# A nanobody interface on a strand-rich bacterial surface

## The target surface

The surface covered by the binder lay mostly on the strands of a membrane protein from Micromonosporaceae, with a few loop residues at its edge. The binder was a nanobody of 120 residues, and the target sequence shown may be one domain of the full protein.

Target sequence: MKRSLASIALMGATVMLMSACQKTATGPLETRYELTGDAQATVTPSITSVDDSGEPRTVTEEKANVPWSQLLVINQGETVLEATPSKGALACRIVVEKKEVAKVTGASGQKVTCKAGVGE

Starting binder sequence: QVQLQESGGGLVQPGGSLRLSCAASGSISSILAVGWYRQAPGKQREQVATISRGGSTLYADSVKGRFTISRDNAKNTVYLQMNSLKPEDTAVYYCNAQYYSRGSPPDFSWGQGTQVTVSS

Here is the predicted structure of the unmutated complex.
């Protein structure tokens, strides 16, 4: 996806598109989200990422077991993983293209929030 | 639009093997990742394995070492090889594709599911 420029696959005709070289309008990036903590805990994970129009969108899973992980391919931009454990302490982690970009450990029972820029 | 058709489920004894197939059609160039999820009666749907367009894989801890996700790009098909099956692997298995769609969060397409039953 592209900043300002580029090209959302678009439309009606006059302009452009412009491309290209805009820089590094690379495609979406492989992003792994992880939650670890008490093995008997459950969580309600919420992932926010930027959609093709540049707006944040959030997907929430209603109840999942710990440990939990998800691999998504998301656009460049900010992403957020939040969750609250049913008991115990929870840690979150975000890995973009095999590089850890966020890690937070919360206090027992408390929500954790991991936030990172994807494609920085 | 992406359509998914699963096959390969069935009844097996503990310790047996099955291979599930997920054939994709439609706008397949827009697919960013394909995964397998499962849902046992009375439980939440859980991620089992995912493979991204770039080849990254993610497995649930409960299946690591026993299940392998792979893909055949020439056939637009993703496979889940399930070895050393246990009664707790009994579930309906769903194929899921994450794909690019304009103006929305990552879109997902789900198959209709295939039953895997592991019992004596």
């Amino acid at each position: 996806m592209k900043r300002s420029l580029a090209s959302i696959a678009l439309m009606g005709a006059t302009v452009m598109l412009m491309s290209a070289c805009q820089k590094t309008a690379t495609g979406p990036l492989e992003t792994r989200y992880e939650l670890t903590g008490d093995a008997q805990a459950t969580v309600t994970p919420s992932i926010t990422s930027v959609d093709d129009s540049g707006e944040p969108r959030t997907v929430t899973e209603e109840k999942a077991n710990v440990p939990w992980s998800q691999l998504l391919v998301i656009n460049q931009g900010e992403t957020v993983l939040e969750a609250t454990p049913s008991k115990g302490a929870l840690a979150c982690r975000i890995v973009v293209e095999k590089k850890e970009v966020a890690k937070v450990t919360g206090a027992s029972g408390q929500k954790v929030t991991c936030k990172a820029g994807v494609g920085e | 639009q992406v359509q998914l058709q699963e096959s390969g489920g069935g009844l097996v004894q503990p310790g047996g093997s099955l291979r599930l197939s997920c054939a994709a059609s439609g706008s397949i160039s827009s697919i960013l990742a394909v995964g397998w999820y499962r849902q046992a009666p009375g439980k939440q749907r859980e991620q089992v394995a995912t493979i991204s367009r770039g080849g990254s894989t993610l497995y649930a801890d409960s299946v690591k070492g026993r299940f392998t996700i792979s893909r055949d790009n020439a056939k637009n098909t993703v496979y889940l090889q399930m070895n050393s099956l246990k009664p707790e692997d009994t579930a309906v298995y769903y194929c899921n594709a994450q794909y690019y769609s304009r103006g929305s969060p990552p879109d997902f397409s789900w198959g209709q599911g295939t039953q895997v039953t592991v019992s004596s």

Residues were numbered sequentially along each chain. On the target, the strands presented an oily patch (Ile47, Val50, Val59, Leu71, Leu72, Val73, Ile74) beside charged residues (Glu30, Arg32, Asp51, Arg57). Asp52, Glu62, Lys63, Ala64, Asn65 and Asn75 lay in loops. Such a surface offered both greasy and charged partners.

All structures were modelled, and whether each swap strengthened, weakened or preserved binding was judged by computation, not experiment. The starting binder had no reliably predicted placement on the target, so its own contacts could not be described. Each step was compared with the best design so far, which at first was this starting binder.

## CDR2 and the CDR3 loop

The first step combined Ser56 to Asp in CDR2 with Gly103 to Leu in CDR3. Binding strength for the double variant was predicted to be lower than for the starting binder, which was kept. Neither design had a dependable pose, so contacts did not explain the result. Asp may have been unwelcome because it brought negative charge to a surface already holding acidic residues, but the two swaps were not separated.

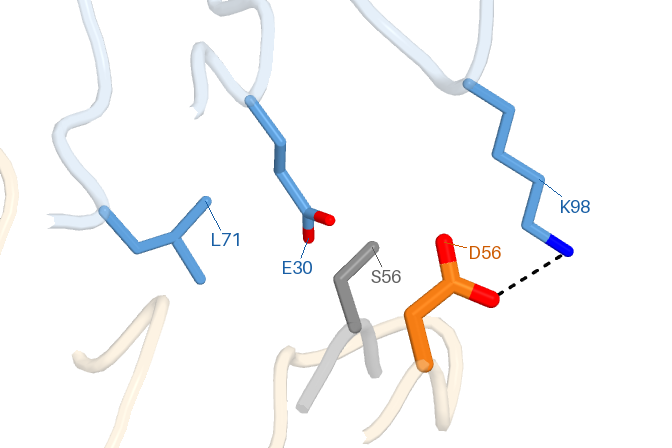
Close-up of the binder's Ser56 to Asp swap, with the old side chain in gray, the new one in orange and target residues Glu30, Leu71 and Lys98 in blue. Only one of the repeated predictions is pictured each time, with dashes for its possible hydrogen bonds; only those that persist from model to model count as bonds in the text.

The second step was Ser101 to Asp, in CDR3. Predicted affinity stayed about the same, and the starting binder was retained. The new Asp101 made no lasting contact with the target, which probably left the added charge with little effect.

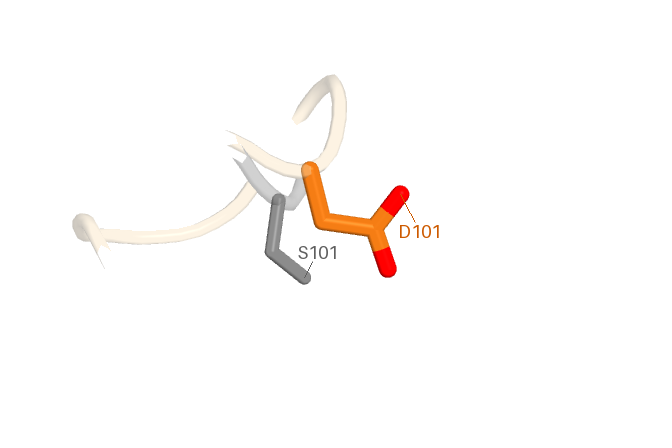
Close-up of the binder's Ser101 to Asp swap, with the old binder laid onto the new pose and no target residue close enough to be drawn.

The third step was Ser52 to Tyr, in CDR2. With this swap, the target was predicted to be held more weakly, and the best design so far did not change. No trustworthy pose was available before or after. Tyr is far bulkier than Ser, and its size may have been hard to fit here.

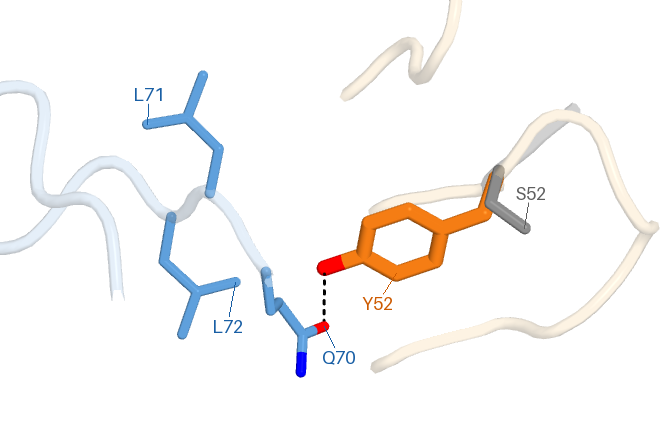
Close-up of the binder's Ser52 to Tyr swap, with the old binder laid onto the new pose and target residues Gln70, Leu71 and Leu72 drawn.

## CDR1 and its neighbours

The fourth step joined Leu32 to Asn in CDR1, Leu58 to Tyr in CDR2 and Ser104 to Thr in CDR3. Following these swaps, the modelled complex showed impaired binding, and the starting binder was kept. The pose remained uncertain, and the combination hid which swap mattered.

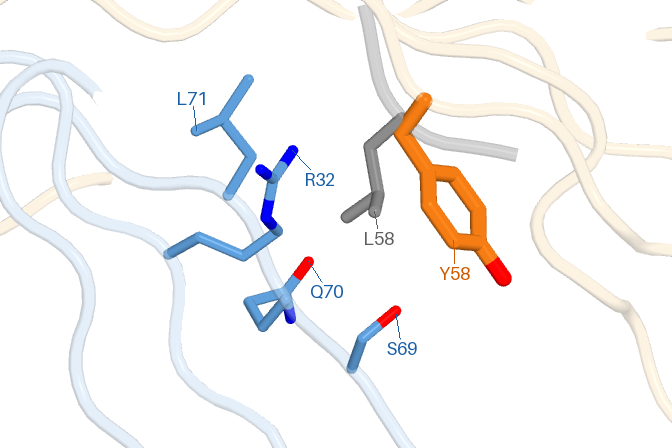
Close-up of the binder's Leu58 to Tyr swap, with target residues Arg32, Ser69, Gln70 and Leu71 drawn.

The fifth step tested Leu32 to Asn alone. Binding strength was predicted to be lower than for the starting binder, which again stayed in place. This swap was therefore enough by itself to cause a predicted loss. No clear contacts accounted for it, but replacing an oily side chain with a polar one plausibly suited the greasy part of the target less well.

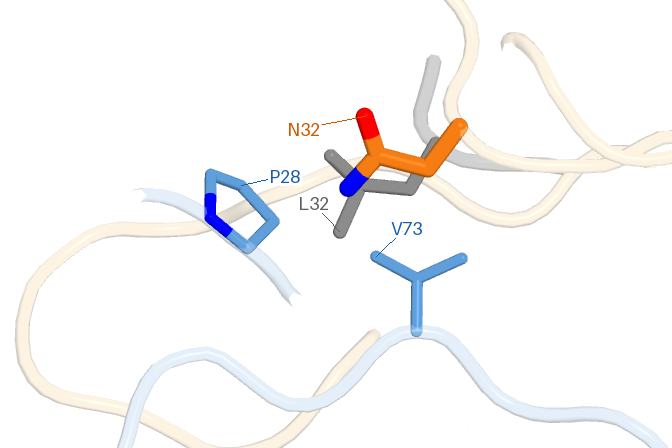
Close-up of the binder's Leu32 to Asn swap, with target residues Pro28 and Val73 drawn.

The sixth step combined Ala33 to Leu in CDR1, Gly55 to Leu in CDR2 and Ser101 to Thr in CDR3. Predicted affinity went down, and the variant was set aside. All three side chains grew, so crowding was a possible cause, though no firm pose was available to confirm it.

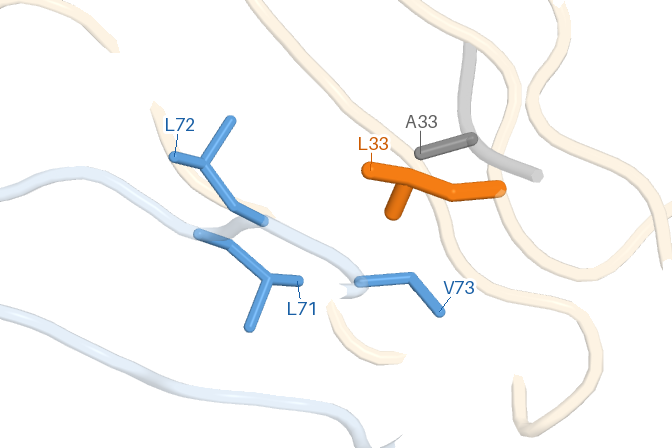
Close-up of the binder's Ala33 to Leu swap, with target residues Leu71, Leu72 and Val73 drawn.

## The far side of CDR3

The seventh step was Ser104 to Lys. The target was predicted to be held about equally tightly, and the starting binder was carried on. Lys104 only grazed the target's Asp51. Their charges were opposite, but so slight a contact probably added little.

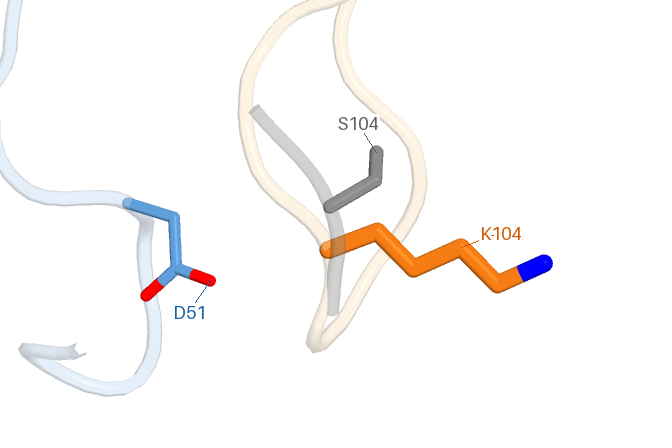
Close-up of the binder's Ser104 to Lys swap, with target residue Asp51 drawn.

The eighth step was Phe108 to Glu, near the end of CDR3. Following it, the modelled complex showed essentially unchanged binding, and the starting binder remained. An aromatic ring had given way to a negative charge, yet without a settled pose the contacts could not show why this cost so little.

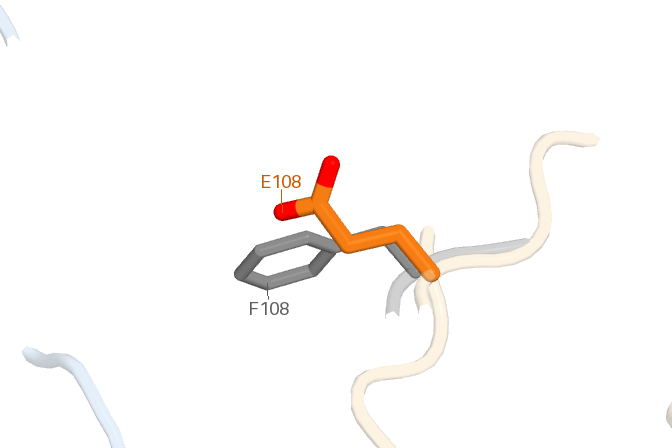
Close-up of the binder's Phe108 to Glu swap, with the old binder laid onto the new pose and no target residue close enough to be drawn.

The ninth step paired Ser56 to Asn in CDR2 with Arg102 to Ile in CDR3. Binding strength was predicted to be lower than for the starting binder, which was kept. Asn carries no charge, so charge alone could not account for both losing pairs that altered Ser56. The contacts were unresolved, and the contribution of Arg102 was not isolated.

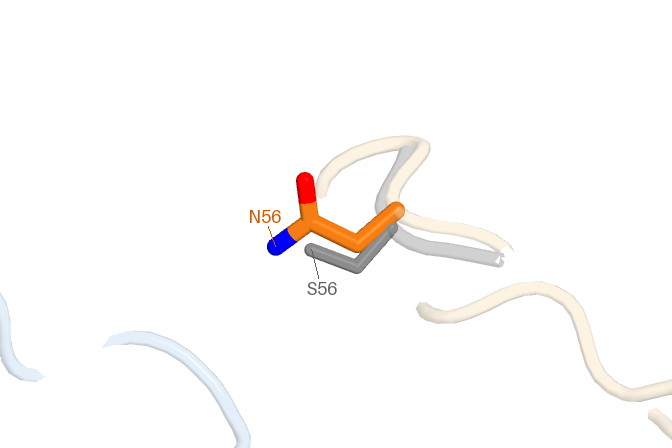
Close-up of the binder's Ser56 to Asn swap, with the old binder laid onto the new pose and no target residue close enough to be drawn.

## CDR2 against the strands

The tenth step was Ser52 to Thr. Predicted affinity went up, and the variant became the best design so far. A confident contact now appeared: Thr52 hydrogen-bonded to the target's Glu30 and nestled against Glu30, Leu71 and Val73. Thr keeps the hydroxyl of Ser and adds a small methyl group, which probably suited this mix of polar and oily neighbours better than the bulk of Tyr.

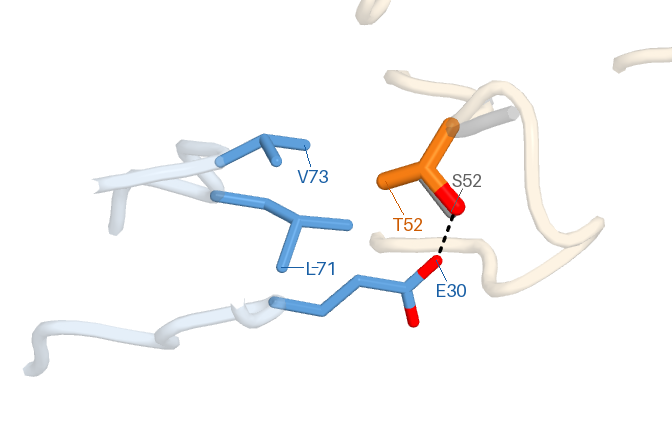
Close-up of the binder's Ser52 to Thr swap, with target residues Glu30, Leu71 and Val73 drawn.

The eleventh step, built on Thr52, combined Thr50 to Gly in CDR2 with Tyr100 to Leu and Ser101 to Ile in CDR3. The target was predicted to be held far more weakly, so the Thr52 design was kept. Before the swaps, Thr50 had rested on the target's Leu71, Tyr100 had hydrogen-bonded to and packed against Asp52, and Ser101 had lightly touched Asp52. Afterwards no contact could be placed with confidence. Leu cannot replace a side-chain hydrogen bond, which may explain part of the loss.

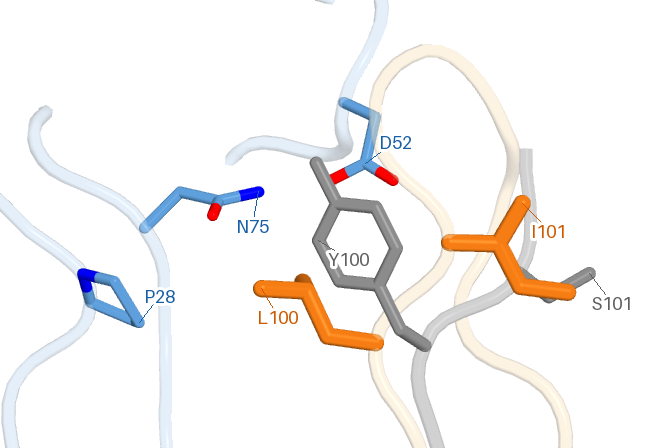
Close-up of the binder's Tyr100 to Leu and Ser101 to Ile swaps, with the variant laid onto the earlier design's pose and target residues Pro28, Asp52 and Asn75 drawn.

The twelfth step joined Leu58 to Met in CDR2 with Asp107 to Trp in CDR3. Following the pair, the modelled complex showed impaired binding, and the Thr52 design stayed. Leu58 had lain against the target's Arg32, Ser69, Gln70 and Leu71, whereas Asp107 had made no steady contact. The variant's pose was unclear. Met is also oily, so loss of greasiness at position 58 was not an obvious cause.

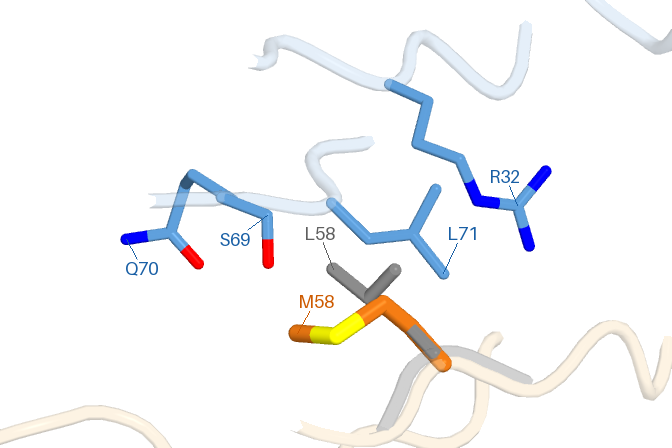
Close-up of the binder's Leu58 to Met swap, with the variant laid onto the earlier design's pose and target residues Arg32, Ser69, Gln70 and Leu71 drawn.

The thirteenth step combined Leu32 to Ile in CDR1, Leu58 to Val in CDR2 and Gly103 to Leu in CDR3. Binding strength was predicted to be far lower than for the Thr52 design, which was retained. Leu32 had covered the target's Val73, Leu58 had spanned its four strand residues, and Gly103 had brushed Asp51 and Asp52. None of these contacts was confidently kept. Ile and Val are oily too, so side-chain shape may have mattered, but the swaps were not tested apart.

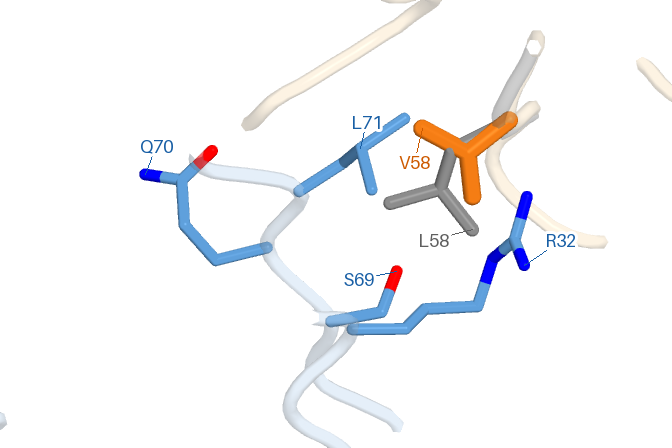
Close-up of the binder's Leu58 to Val swap, with the variant laid onto the earlier design's pose and target residues Arg32, Ser69, Gln70 and Leu71 drawn.

## The acidic loop and the oily strands

The fourteenth step paired Tyr100 to Arg with Gly103 to Leu, both in CDR3. Predicted affinity went up, and the pair was carried forward alongside Thr52. Tyr100's hydrogen bond and packing on the target's Asp52 gave way to a salt bridge from Arg100. Leu103 made only faint contact with Asp51 and Arg57. The opposite charges of Arg100 and Asp52 offered a likely reason, although the swaps were not separated.

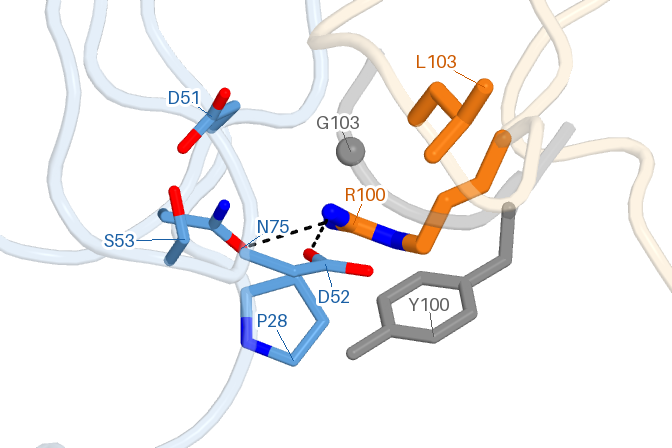
Close-up of the binder's Tyr100 to Arg and Gly103 to Leu swaps, with target residues Pro28, Asp51, Asp52, Ser53 and Asn75 drawn.

The fifteenth step combined Thr52 to Gly and Leu58 to Ala, both in CDR2. The target was predicted to be held far more weakly, and the best design so far was unchanged. Thr52 had bonded to Glu30 and packed on Glu30, Leu71 and Val73, while Leu58 had covered Arg32, Ser69, Gln70 and Leu71. Neither replacement had a confident placement. Trimming both side chains probably removed too much contact.

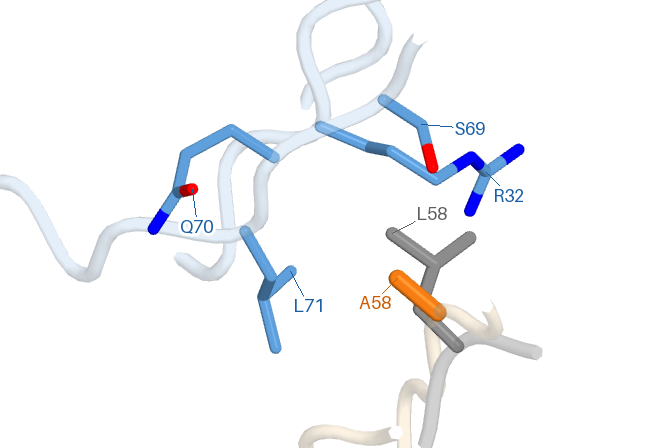
Close-up of the binder's Leu58 to Ala swap, with target residues Arg32, Ser69, Gln70 and Leu71 drawn.

The sixteenth step was Ser104 to Phe, in CDR3. Following it, the modelled complex showed roughly unchanged binding, and the earlier design was kept. Ser104 had merely skimmed the target's Asp51 and Arg57, whereas Phe104 packed against Ile47, Ser49, Arg57, Val59, Leu72 and Ile74. Elsewhere, the backbone of Arg102 gained a hydrogen bond with the backbone of Asp52, but Tyr37 lost its bond to Gln70, and Gln98 and Phe108 left Leu72. These losses probably offset the gains.

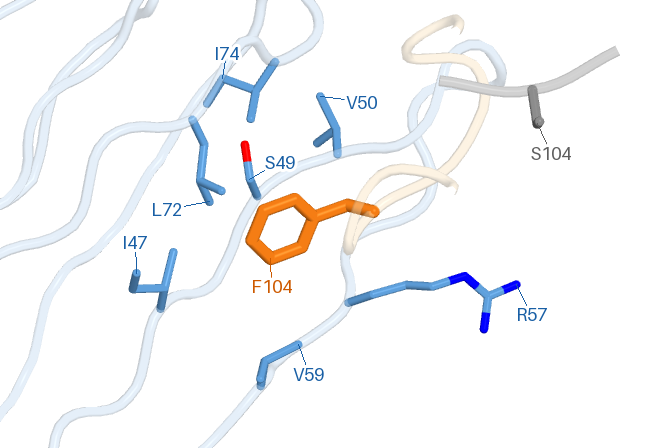
Close-up of the binder's Ser104 to Phe swap, with the old binder laid onto the new pose and target residues Ile47, Ser49, Val50, Arg57, Val59, Leu72 and Ile74 drawn.

The seventeenth step combined Leu103 to Gly, Ser104 to Phe and Pro106 to Leu, all in CDR3. Binding strength was predicted to be far higher than for the previous best, and all three swaps were carried forward. Gly103 formed a backbone-to-backbone hydrogen bond with the target's Asp52. Phe104 packed on Val50, Asp51, Arg57 and Val59, and Leu106 turned Pro106's faint touch on Val73 and Ile74 into packing on Val59, Leu72 and Ile74. Arg45, in the framework, also gained packing and a salt bridge with Glu62, and Pro105 settled on Asn75. The added oily contact probably helped, but no single swap could be credited.

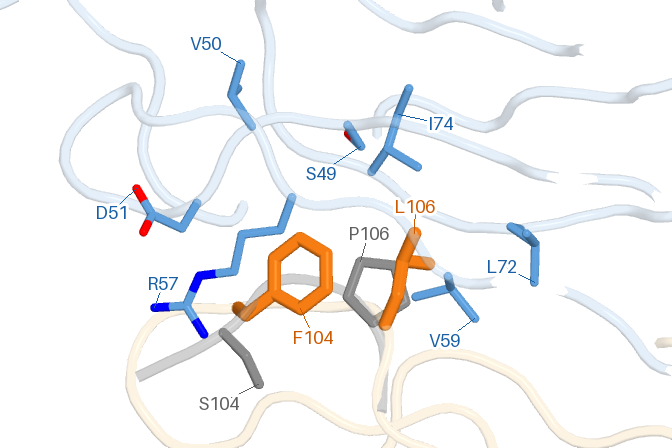
Close-up of the binder's Ser104 to Phe and Pro106 to Leu swaps, with target residues Ser49, Val50, Asp51, Arg57, Val59, Leu72 and Ile74 drawn.

The eighteenth step was Phe108 to Trp. Predicted affinity went down sharply, and the variant was not adopted. Both rings packed on the target's Leu72, but Arg45 no longer packed on Glu62. The larger ring may have disturbed its surroundings, though the contacts explained so large a drop only in part.

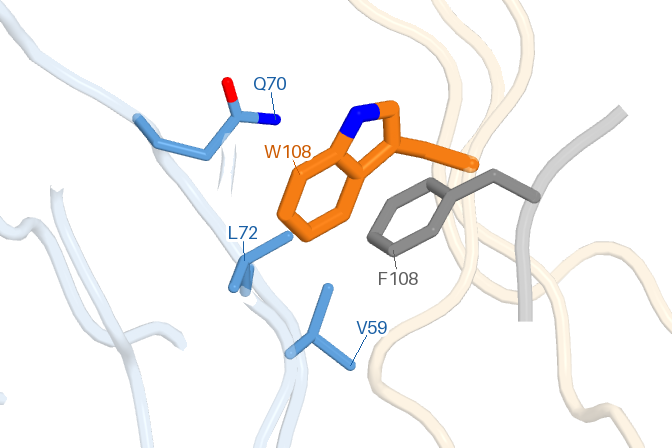
Close-up of the binder's Phe108 to Trp swap, with target residues Val59, Gln70 and Leu72 drawn.

## The resulting interface

The best design overall was therefore the product of the seventeenth step. It differed from the starting binder by Thr52, Arg100, Phe104 and Leu106, with Gly103 restored. It was predicted to bind far better than the start, with a confidently modelled interface.

Final binder sequence: QVQLQESGGGLVQPGGSLRLSCAASGSISSILAVGWYRQAPGKQREQVATITRGGSTLYADSVKGRFTISRDNAKNTVYLQMNSLKPEDTAVYYCNAQYRSRGFPLDFSWGQGTQVTVSS

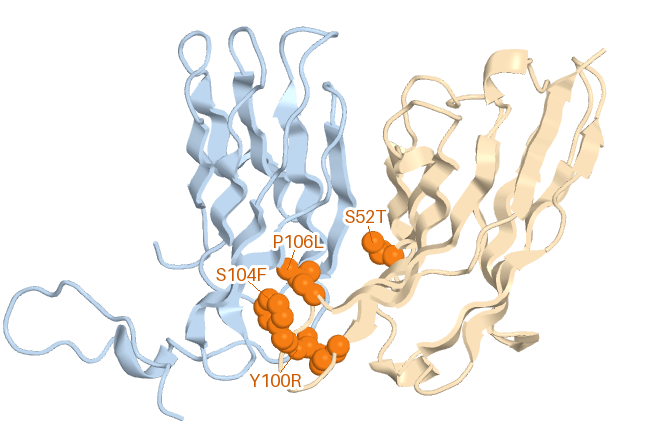
The whole final complex, with the target in pale blue, the binder in pale orange and the side chains that differ from the start as orange spheres.

## What this target wanted from a binder

The predictions favored a binder that matched the oily strands with well-fitted greasy side chains and met the charged rim with suitable partners. In CDR2, position 52 wanted a small side chain with a hydroxyl: Thr was predicted to be better than Ser, and Tyr worse. Ser56 was best left alone, since it hydrogen-bonded to Glu30 in the final model and both pairs that altered it lost, though its own share remained unknown.

Leu was favored at positions 32 and 58, against Val73 and the Arg32 to Leu71 region respectively. Asn at 32 was predicted to be harmful by itself. The evidence at 58 was less direct, because Tyr, Met, Val and Ala all failed alongside other swaps.

In CDR3, Arg100 suited the acidic Asp52, and Phe104 with Leu106 suited the oily strands. Phe104 alone brought no predicted gain, so it seemed to need the right surroundings. Gly103 fitted the final loop, but Leu there had appeared in both better and worse combinations. Phe108 was worth keeping in the final setting, where Trp was predicted to be much worse, even though Glu had cost little in the starting binder. In the framework, Arg45 offered a charge partner for Glu62.

The predictions therefore advised against polar replacement of Leu32, bulk at position 52, and trimming Thr52 and Leu58 together.